Substitutions in a nanobody designed against a DUF1801 domain-containing protein

The target is a DUF1801 domain-containing protein from a Candidatus Poseidoniales archaeon.

Target sequence: MVGRSPDCATVERMVHADRRPRRVMANLKKVQSGESIDEWMDRIPQPQQASLRWLRSLLHGVEGLHETVKWAHPCYAYNGLDLFSLTWSKGHVNLQLWKGIHLENPFGVVEGTGKEARHIKVKNGQPRPEEAVITAIGSTVAMVDSGEA

Starting nanobody, numbered sequentially along the chain: QVQLVESGGSLVQPGGSLRLSCAASGRTSIIIAIGWFRQAPGKEREFVAAIRLKSGTTNYADSAKGRFTLSRDNTKNTVYLQMNSLKPDDTAVYYCAASPVRIKDLDEPFFLYWGQGTQVTVSS

Folding the sequences together gives this model.
Amino acid sequence: MVGRSPDCATVERMVHADRRPRRVMANLKKVQSGESIDEWMDRIPQPQQASLRWLRSLLHGVEGLHETVKWAHPCYAYNGLDLFSLTWSKGHVNLQLWKGIHLENPFGVVEGTGKEARHIKVKNGQPRPEEAVITAIGSTVAMVDSGEA
Amino acid sequence: QVQLVESGGSLVQPGGSLRLSCAASGRTSIIIAIGWFRQAPGKEREFVAAIRLKSGTTNYADSAKGRFTLSRDNTKNTVYLQMNSLKPDDTAVYYCAASPVRIKDLDEPFFLYWGQGTQVTVSS
């Protein structure tokens, strides 16, 4: 017996959760041990799932990217360098840009304060920043090819 | 960011030849590939040919193979489409388009920057 729906919250949200290695409480936003990216994707709620599938389809279309699981998320490497990953939250999903400090921000949607990492948010219910995402992906790969990143 | 200007579209007789040009300006350093697409009246836009600027690798739609040839002049940021043995079915507005991403397939959504088009008419 698992969780409760919001409409049935008066009844089911409080039901016993249970058993198994449940005391090892995994962050359900993360890829779990033994879980494929496809399995991870299938259990993500909408609309985040659709946004992540869109981002993944763009990344799969880029020549030379290698998809793996790293740091419990889909990760995309080019010439041995980890460049992108996909994460999600309640209100949005992120394209993580591990070399994002080197990118120009012509569309104003590259965010973050880390030493090198930046991200682009794809917010629930809002237009996708398609041009910005595709440009960031292309610029990142081009910088690695030129040796600038 | 990137501007593309096509030129060279004209009226030609069947069997004739025509050379289209696509000149890129602006942030041209981000351009990885340039492609040509065309749209005839009442039809969807379709892929014609594309070239990866660094490698020179070309891809052609079946309708263009053997008749159309892409070339490039990287010093002028210009790509040329030489069209030979033209047929009435080649009548269309021809668009050049640029992609900032090295793509596996010639998928139109990755072409972000588009010219305004140049008309090619092959008289019947």
């Amino acid at each position: 017996m698992v969780g409760r729906s919001p409409d049935c919250a008066t009844v089911e949200r409080m039901v016993h959760a249970d058993r198994r290695p449940r005391r090892v409480m995994a962050n359900l936003k993360k890829v779990q041990s033994g879980e494929s990216i496809d399995e991870w994707m299938d259990r993500i709620p909408q609309p985040q799932q659709a946004s992540l599938r869109w981002l993944r389809s763009l990344l799969h279309g880029v020549e030379g990217l290698h998809e793996t699981v790293k740091w419990a998320h889909p990760c995309y490497a080019y010439n041995g360098l980890d460049l992108f990953s996909l994460t999600w939250s309640k209100g949005h999903v992120n394209l993580q840009l591990w070399k994002g400090i080197h990118l120009e921000n012509p569309f104003g949607v590259v965010e973050g304060t880390g030493k090198e990492a930046r991200h682009i948010k794809v917010k629930n219910g809002q237009p996708r920043p398609e041009e910005a995402v595709i440009t960031a992906i292309g610029s990142t790969v081009a910088m690695v090819d030129s040796g600038e990143a | 960011q990137v501007q593309l200007v096509e030129s060279g579209g004209s009226l030609v007789q069947p069997g004739g030849s025509l050379r289209l040009s696509c000149a890129a300006s602006g942030r041209t350093s981000i351009i990885i590939a340039i492609g040509w697409f065309r749209q005839a009246p009442g039809k969807e836009r379709e892929f014609v040919a594309a070239i990866r600027l660094k490698s020179g690798t070309t891809n052609y739609a079946d309708s263009a193979k053997g008749r159309f040839t892409l070339s490039r002049d990287n010093t002028k940021n210009t790509v040329y489409l030489q069209m030979n043995s033209l047929k009435p079915d080649d009548t269309a507005v021809y668009y050049c388009a640029a992609s900032p991403v090295r793509i596996k397939d010639l998928d139109e959504p990755f072409f972000l920057y588009w010219g305004q088009g140049t008309q090619v008419t092959v008289s019947s």

All structures and binding outcomes described here are computational predictions, and none has been measured.

The first mutant carries R102G in CDR3. In the starting design, which serves as the baseline, R102 forms a salt bridge and a backbone hydrogen bond with target E63 and a hydrogen bond to target Y78. If the binder takes on R102G, its engagement with the target will likely be impaired. The mutant has no reliable pose, so its contacts are unknown. Glycine removes the positive charge facing E63 and adds flexibility, either of which could weaken the loop's hold.

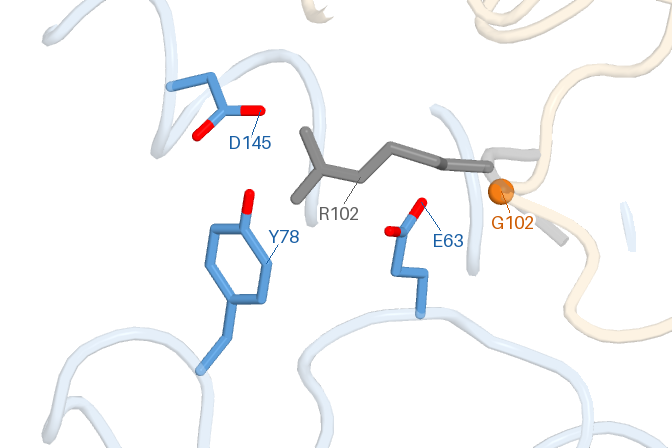
R102G near target E63, Y78 and D145, with the old side chain in gray, the new one in orange and target residues in blue. Here and below, any dashes link polar atoms that lie close in one sampled model; the text counts only contacts that most of the models share.

R52H replaces a CDR2 arginine that also forms a salt bridge with target E63. In this binder, the substitution is predicted to leave binding about the same, and it is not kept. H52 makes no stable contact, and binder R102 loses its hydrogen bond to Y78. Both interactions appear dispensable, perhaps because R102 still pairs with E63.

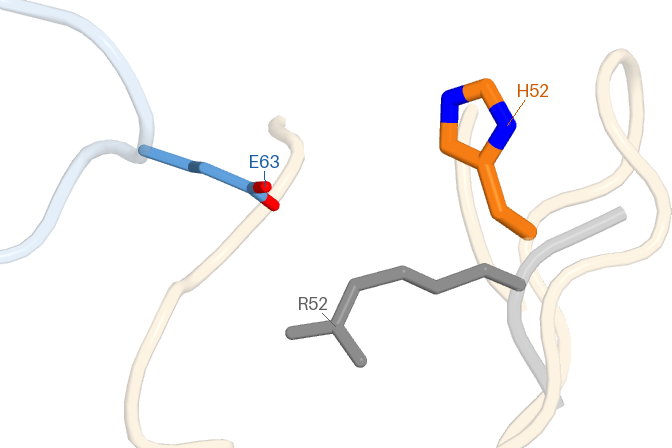
R52H shown with target E63.

In CDR1, R27N removes an arginine paired with E104 in a target loop. Following this substitution, predicted binding is essentially unaltered, and the baseline stays. N27 has no persistent contact with the target. The salt bridge probably contributes little, as is common for ion pairs that compete with water.

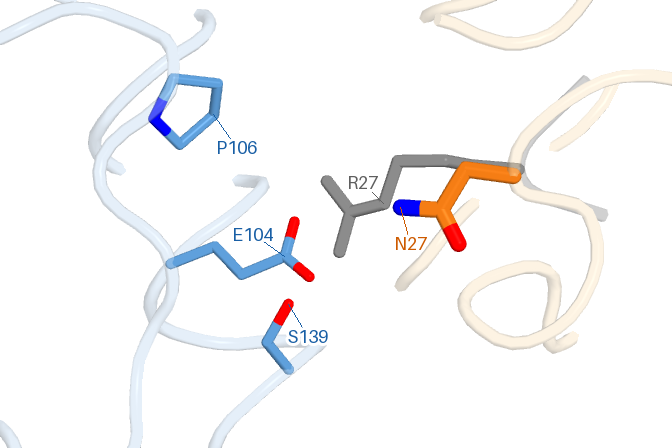
R27N shown with target E104, P106 and S139.

A double mutant combines R27S with P100F. R27 pairs with target E104, while P100, in CDR3, rests against I134 and T135 on a target helix. If both are engineered into the binder, the target is expected to find it a looser partner. No dependable pose emerges. The tolerance of R27N casts suspicion on P100F, which puts a large ring in place of a compact, rigid residue, but neither substitution is tested alone.

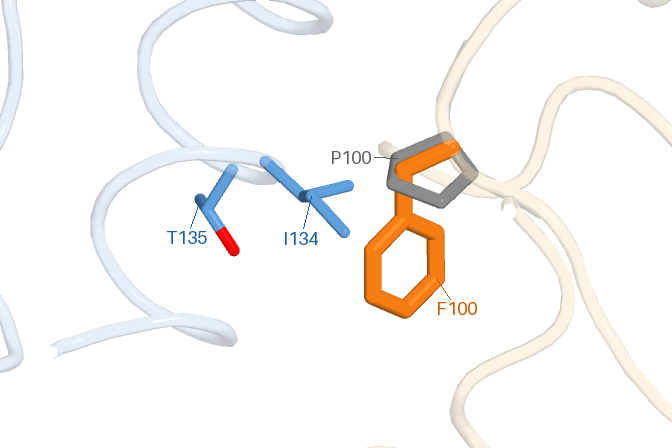
P100F shown with target I134 and T135.

L112Y changes a CDR3 leucine that lies against E131 and I134 on the same target helix. Its predicted effect on binding, judged against the baseline, is a reduction. The mutant cannot be placed on the target with confidence. Tyrosine may be too long and flat for a space that suits a branched aliphatic side chain.

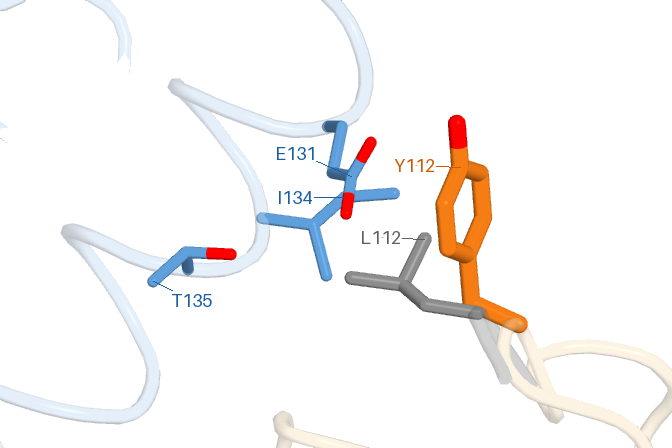
L112Y shown with target E131, I134 and T135.

R52N returns to the CDR2 arginine that pairs with target E63. For this substitution, the model expects binding to hold, and the baseline is unchanged. N52 only grazes E63. As with histidine, losing the salt bridge has little apparent cost, which suggests that position 52 need not be charged.

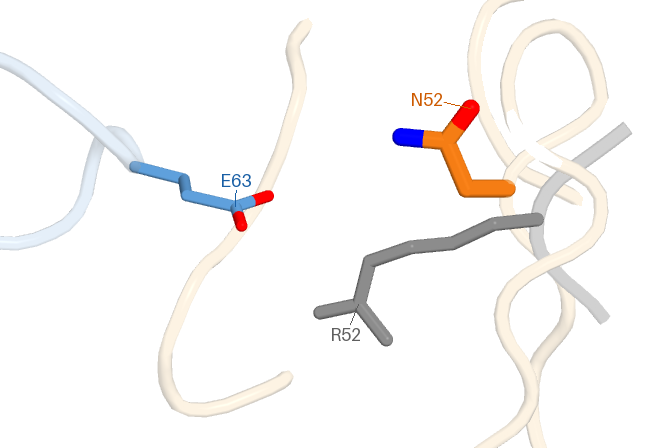
R52N shown with target E63.

I30T alters a CDR1 residue with no consistent target contact. If the binder takes on this smaller, more polar side chain, its engagement will likely be preserved. T30 also stays clear of the target, so there seems to be little to gain or lose here. The substitution is not carried forward.

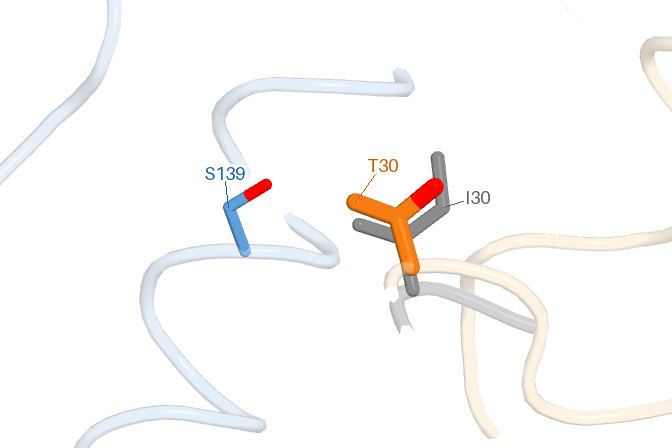
I30T shown with target S139.

The next mutant pairs P100F with I103N, both in CDR3. P100 sits against target I134 and T135, and I103 brushes G61 and E63. Together, the substitutions are predicted to reduce binding, and the pose is too uncertain to assign contacts. Both mutants containing P100F fare worse, consistent with a poor fit for phenylalanine, although I103N may also contribute.

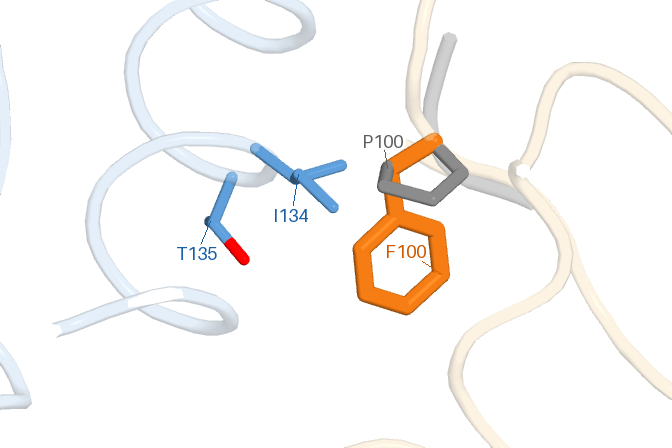
P100F near target I134 and T135, with the mutant overlaid on the baseline pose.

F110I replaces a CDR3 phenylalanine that covers L58 and G61 on another target helix. Following this substitution, predicted binding is reduced, and no trustworthy pose is found. Because glycine has no side chain, it leaves a flat stretch of helix exposed. An aromatic ring can plausibly lie across that surface better than isoleucine can.

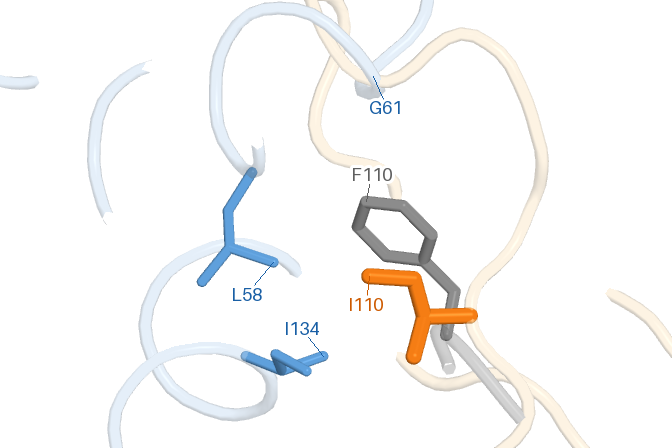
F110I near target L58, G61 and I134, with the mutant overlaid on the baseline pose.

P109V changes the neighboring CDR3 proline, which makes only glancing contact with target E130 and I134. With this substitution, the target is predicted to find the binder a far tighter partner. V109 now packs against target L58, beside binder F110. The gain probably comes from extending this hydrophobic patch, and releasing proline's backbone constraint may help the loop settle. P109V enters the baseline.

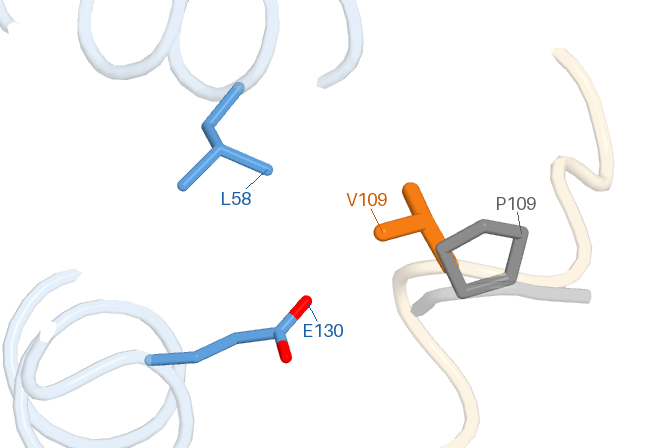
P109V shown with target L58 and E130.

R102I is made on this new baseline, in which R102 forms salt bridges with target D145 as well as E63, along with its hydrogen bonds to Y78 and the E63 backbone. The computed effect on binding is a reduction. I102 keeps the backbone hydrogen bond and lies against E63, but the salt bridges and the Y78 bond disappear, and binder V101 loses contact with target I134. Hydrophobic packing seems a poor replacement for a positive charge between acidic residues.

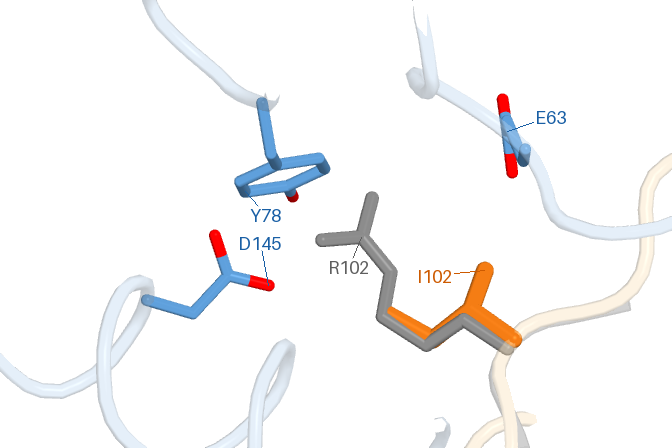
R102I shown with target E63, Y78 and D145.

I103T changes a CDR3 residue that now only skims target G61. For this substitution, the model expects binding to rise. T103 lightly touches G61, V62 and E63, contacts too marginal to explain the gain. A smaller, polar side chain that retains isoleucine's branching may simply suit this part of the loop. I103T joins P109V in the baseline.

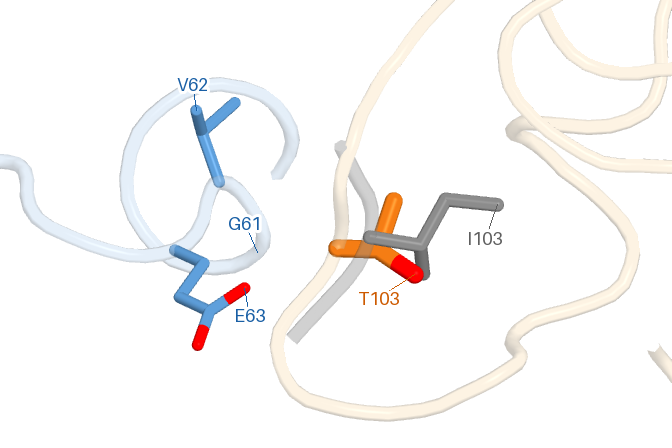
I103T shown with target G61, V62 and E63.

L112I and Y113L are introduced together in CDR3. L112 contacts target E131 and I134, and Y113 lies against E131 and hydrogen bonds to it. If the binder takes on both, its engagement will likely be about the same, and the pair is not kept. I112 retains the leucine's contacts, whereas L113 loses the hydrogen bond and scarcely reaches E131. Unless the effects cancel, position 112 accepts a similar aliphatic residue and the Y113 bond matters little.

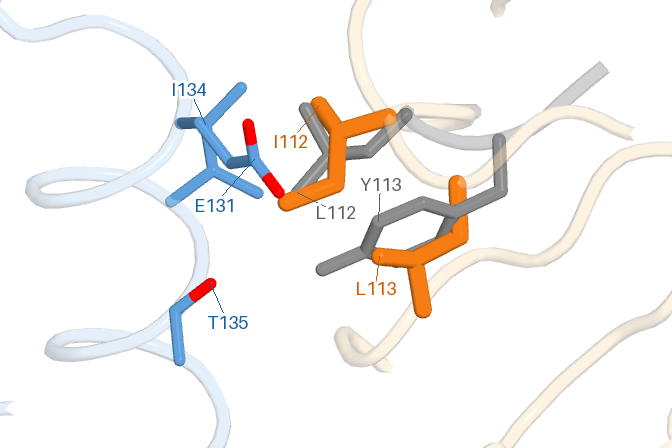
L112I and Y113L shown with target E131, I134 and T135.

R102V again replaces the arginine that engages target E63, Y78 and D145. In this binder, it is predicted to reduce binding. V102 keeps the backbone hydrogen bond and packing with E63 but makes none of arginine's polar side-chain contacts. Binder F110 gains contact with target I134, while V101 loses I134 and V109 loses L58. These shifts suggest that R102 also helps position the rest of CDR3.

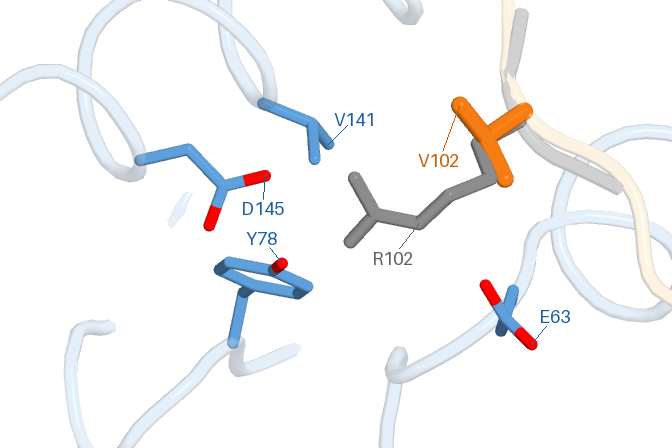
R102V shown with target E63, Y78, V141 and D145.

R102Y puts an aromatic residue in place of the same arginine, with its bonds to target E63, Y78 and D145. Following this substitution, predicted binding is sharply reduced. Y102 retains only the backbone bond and packing with E63, and binder V101 and V109 again lose target I134 and L58. Small, branched and aromatic replacements all fall short, pointing to a need for arginine's charge and reach. Tyrosine's rigid bulk may add to the penalty.

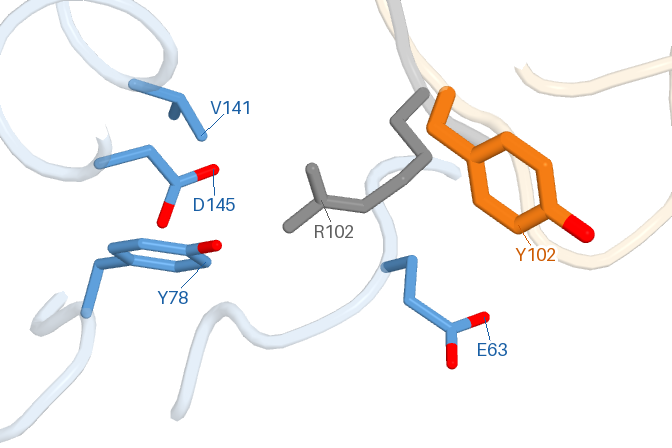
R102Y shown with target E63, Y78, V141 and D145.

Another CDR3 mutant combines L106P with F110Y. L106 has no lasting target contact, and F110 lies over target L58 and G61. With both substitutions, the target is expected to find the binder a tighter partner. Y110 preserves the ring's packing and adds hydrogen bonding to the backbone of L58 and G61, while P106 remains off the target. The new hydroxyl is a plausible cause, but proline could also stiffen the loop, and their effects cannot be separated. Both enter the baseline.

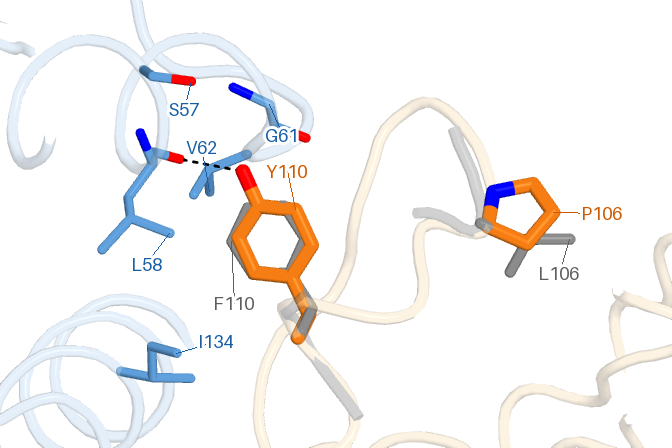
F110Y and L106P shown with target S57, L58, G61, V62 and I134.

L112N places a polar amide where leucine meets target E131 and I134. Its predicted effect on binding, judged against the baseline, is a large reduction, and no convincing pose remains. Asparagine is close to leucine in size but probably covers the nonpolar I134 poorly. Together with the tyrosine and isoleucine mutants, this suggests that the site favors an aliphatic side chain of moderate size. L112 is retained.

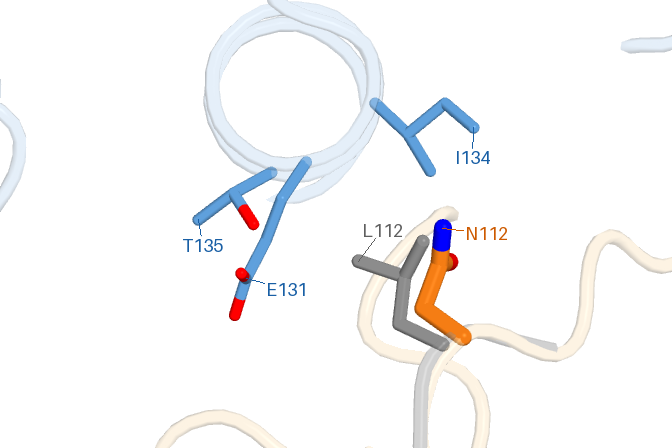
L112N near target E131, I134 and T135, with the mutant overlaid on the baseline pose.

The best design carries I103T, L106P, P109V and F110Y, all in CDR3. It has a confidently modelled interface and is predicted to bind far better than the starting nanobody.

Final sequence: QVQLVESGGSLVQPGGSLRLSCAASGRTSIIIAIGWFRQAPGKEREFVAAIRLKSGTTNYADSAKGRFTLSRDNTKNTVYLQMNSLKPDDTAVYYCAASPVRTKDPDEVYFLYWGQGTQVTVSS

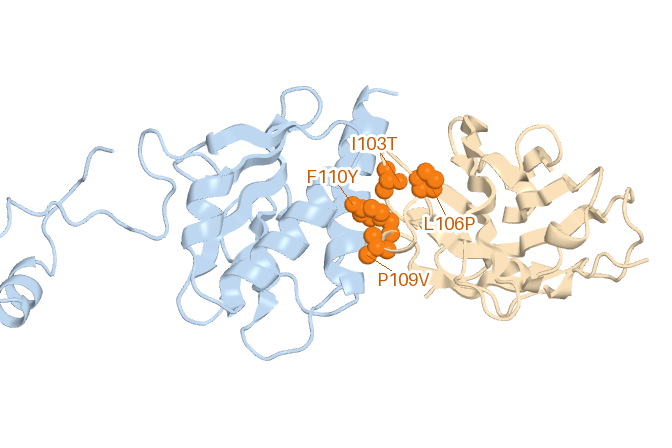
The final complex, with the target in pale blue, the binder in pale orange and the side chains that differ from the start as orange spheres.

The predictions favor a binder whose CDR3 covers the helical surfaces around target L58, G61 and I134 while anchoring to nearby acidic residues. Position 102 calls for arginine, which reaches target E63 and D145. Valine at 109 packs against L58, an aromatic ring at 110 covers L58 and G61, and leucine or perhaps isoleucine at 112 lies against E131 and I134. Threonine is preferred to isoleucine at 103, and Y110 and P106 are favored as a pair. Binder V101, against target V62, I134 and G138, and K104, bonded to the backbone of H60 and G61, persist from start to finish, although neither is varied.

The predictions argue against uncharged residues at 102, isoleucine at 110, tyrosine or asparagine at 112 and, less certainly, phenylalanine in place of P100. Binder positions 27, 30 and 52, and probably 113, appear more forgiving, even where a substitution removes a salt bridge or hydrogen bond.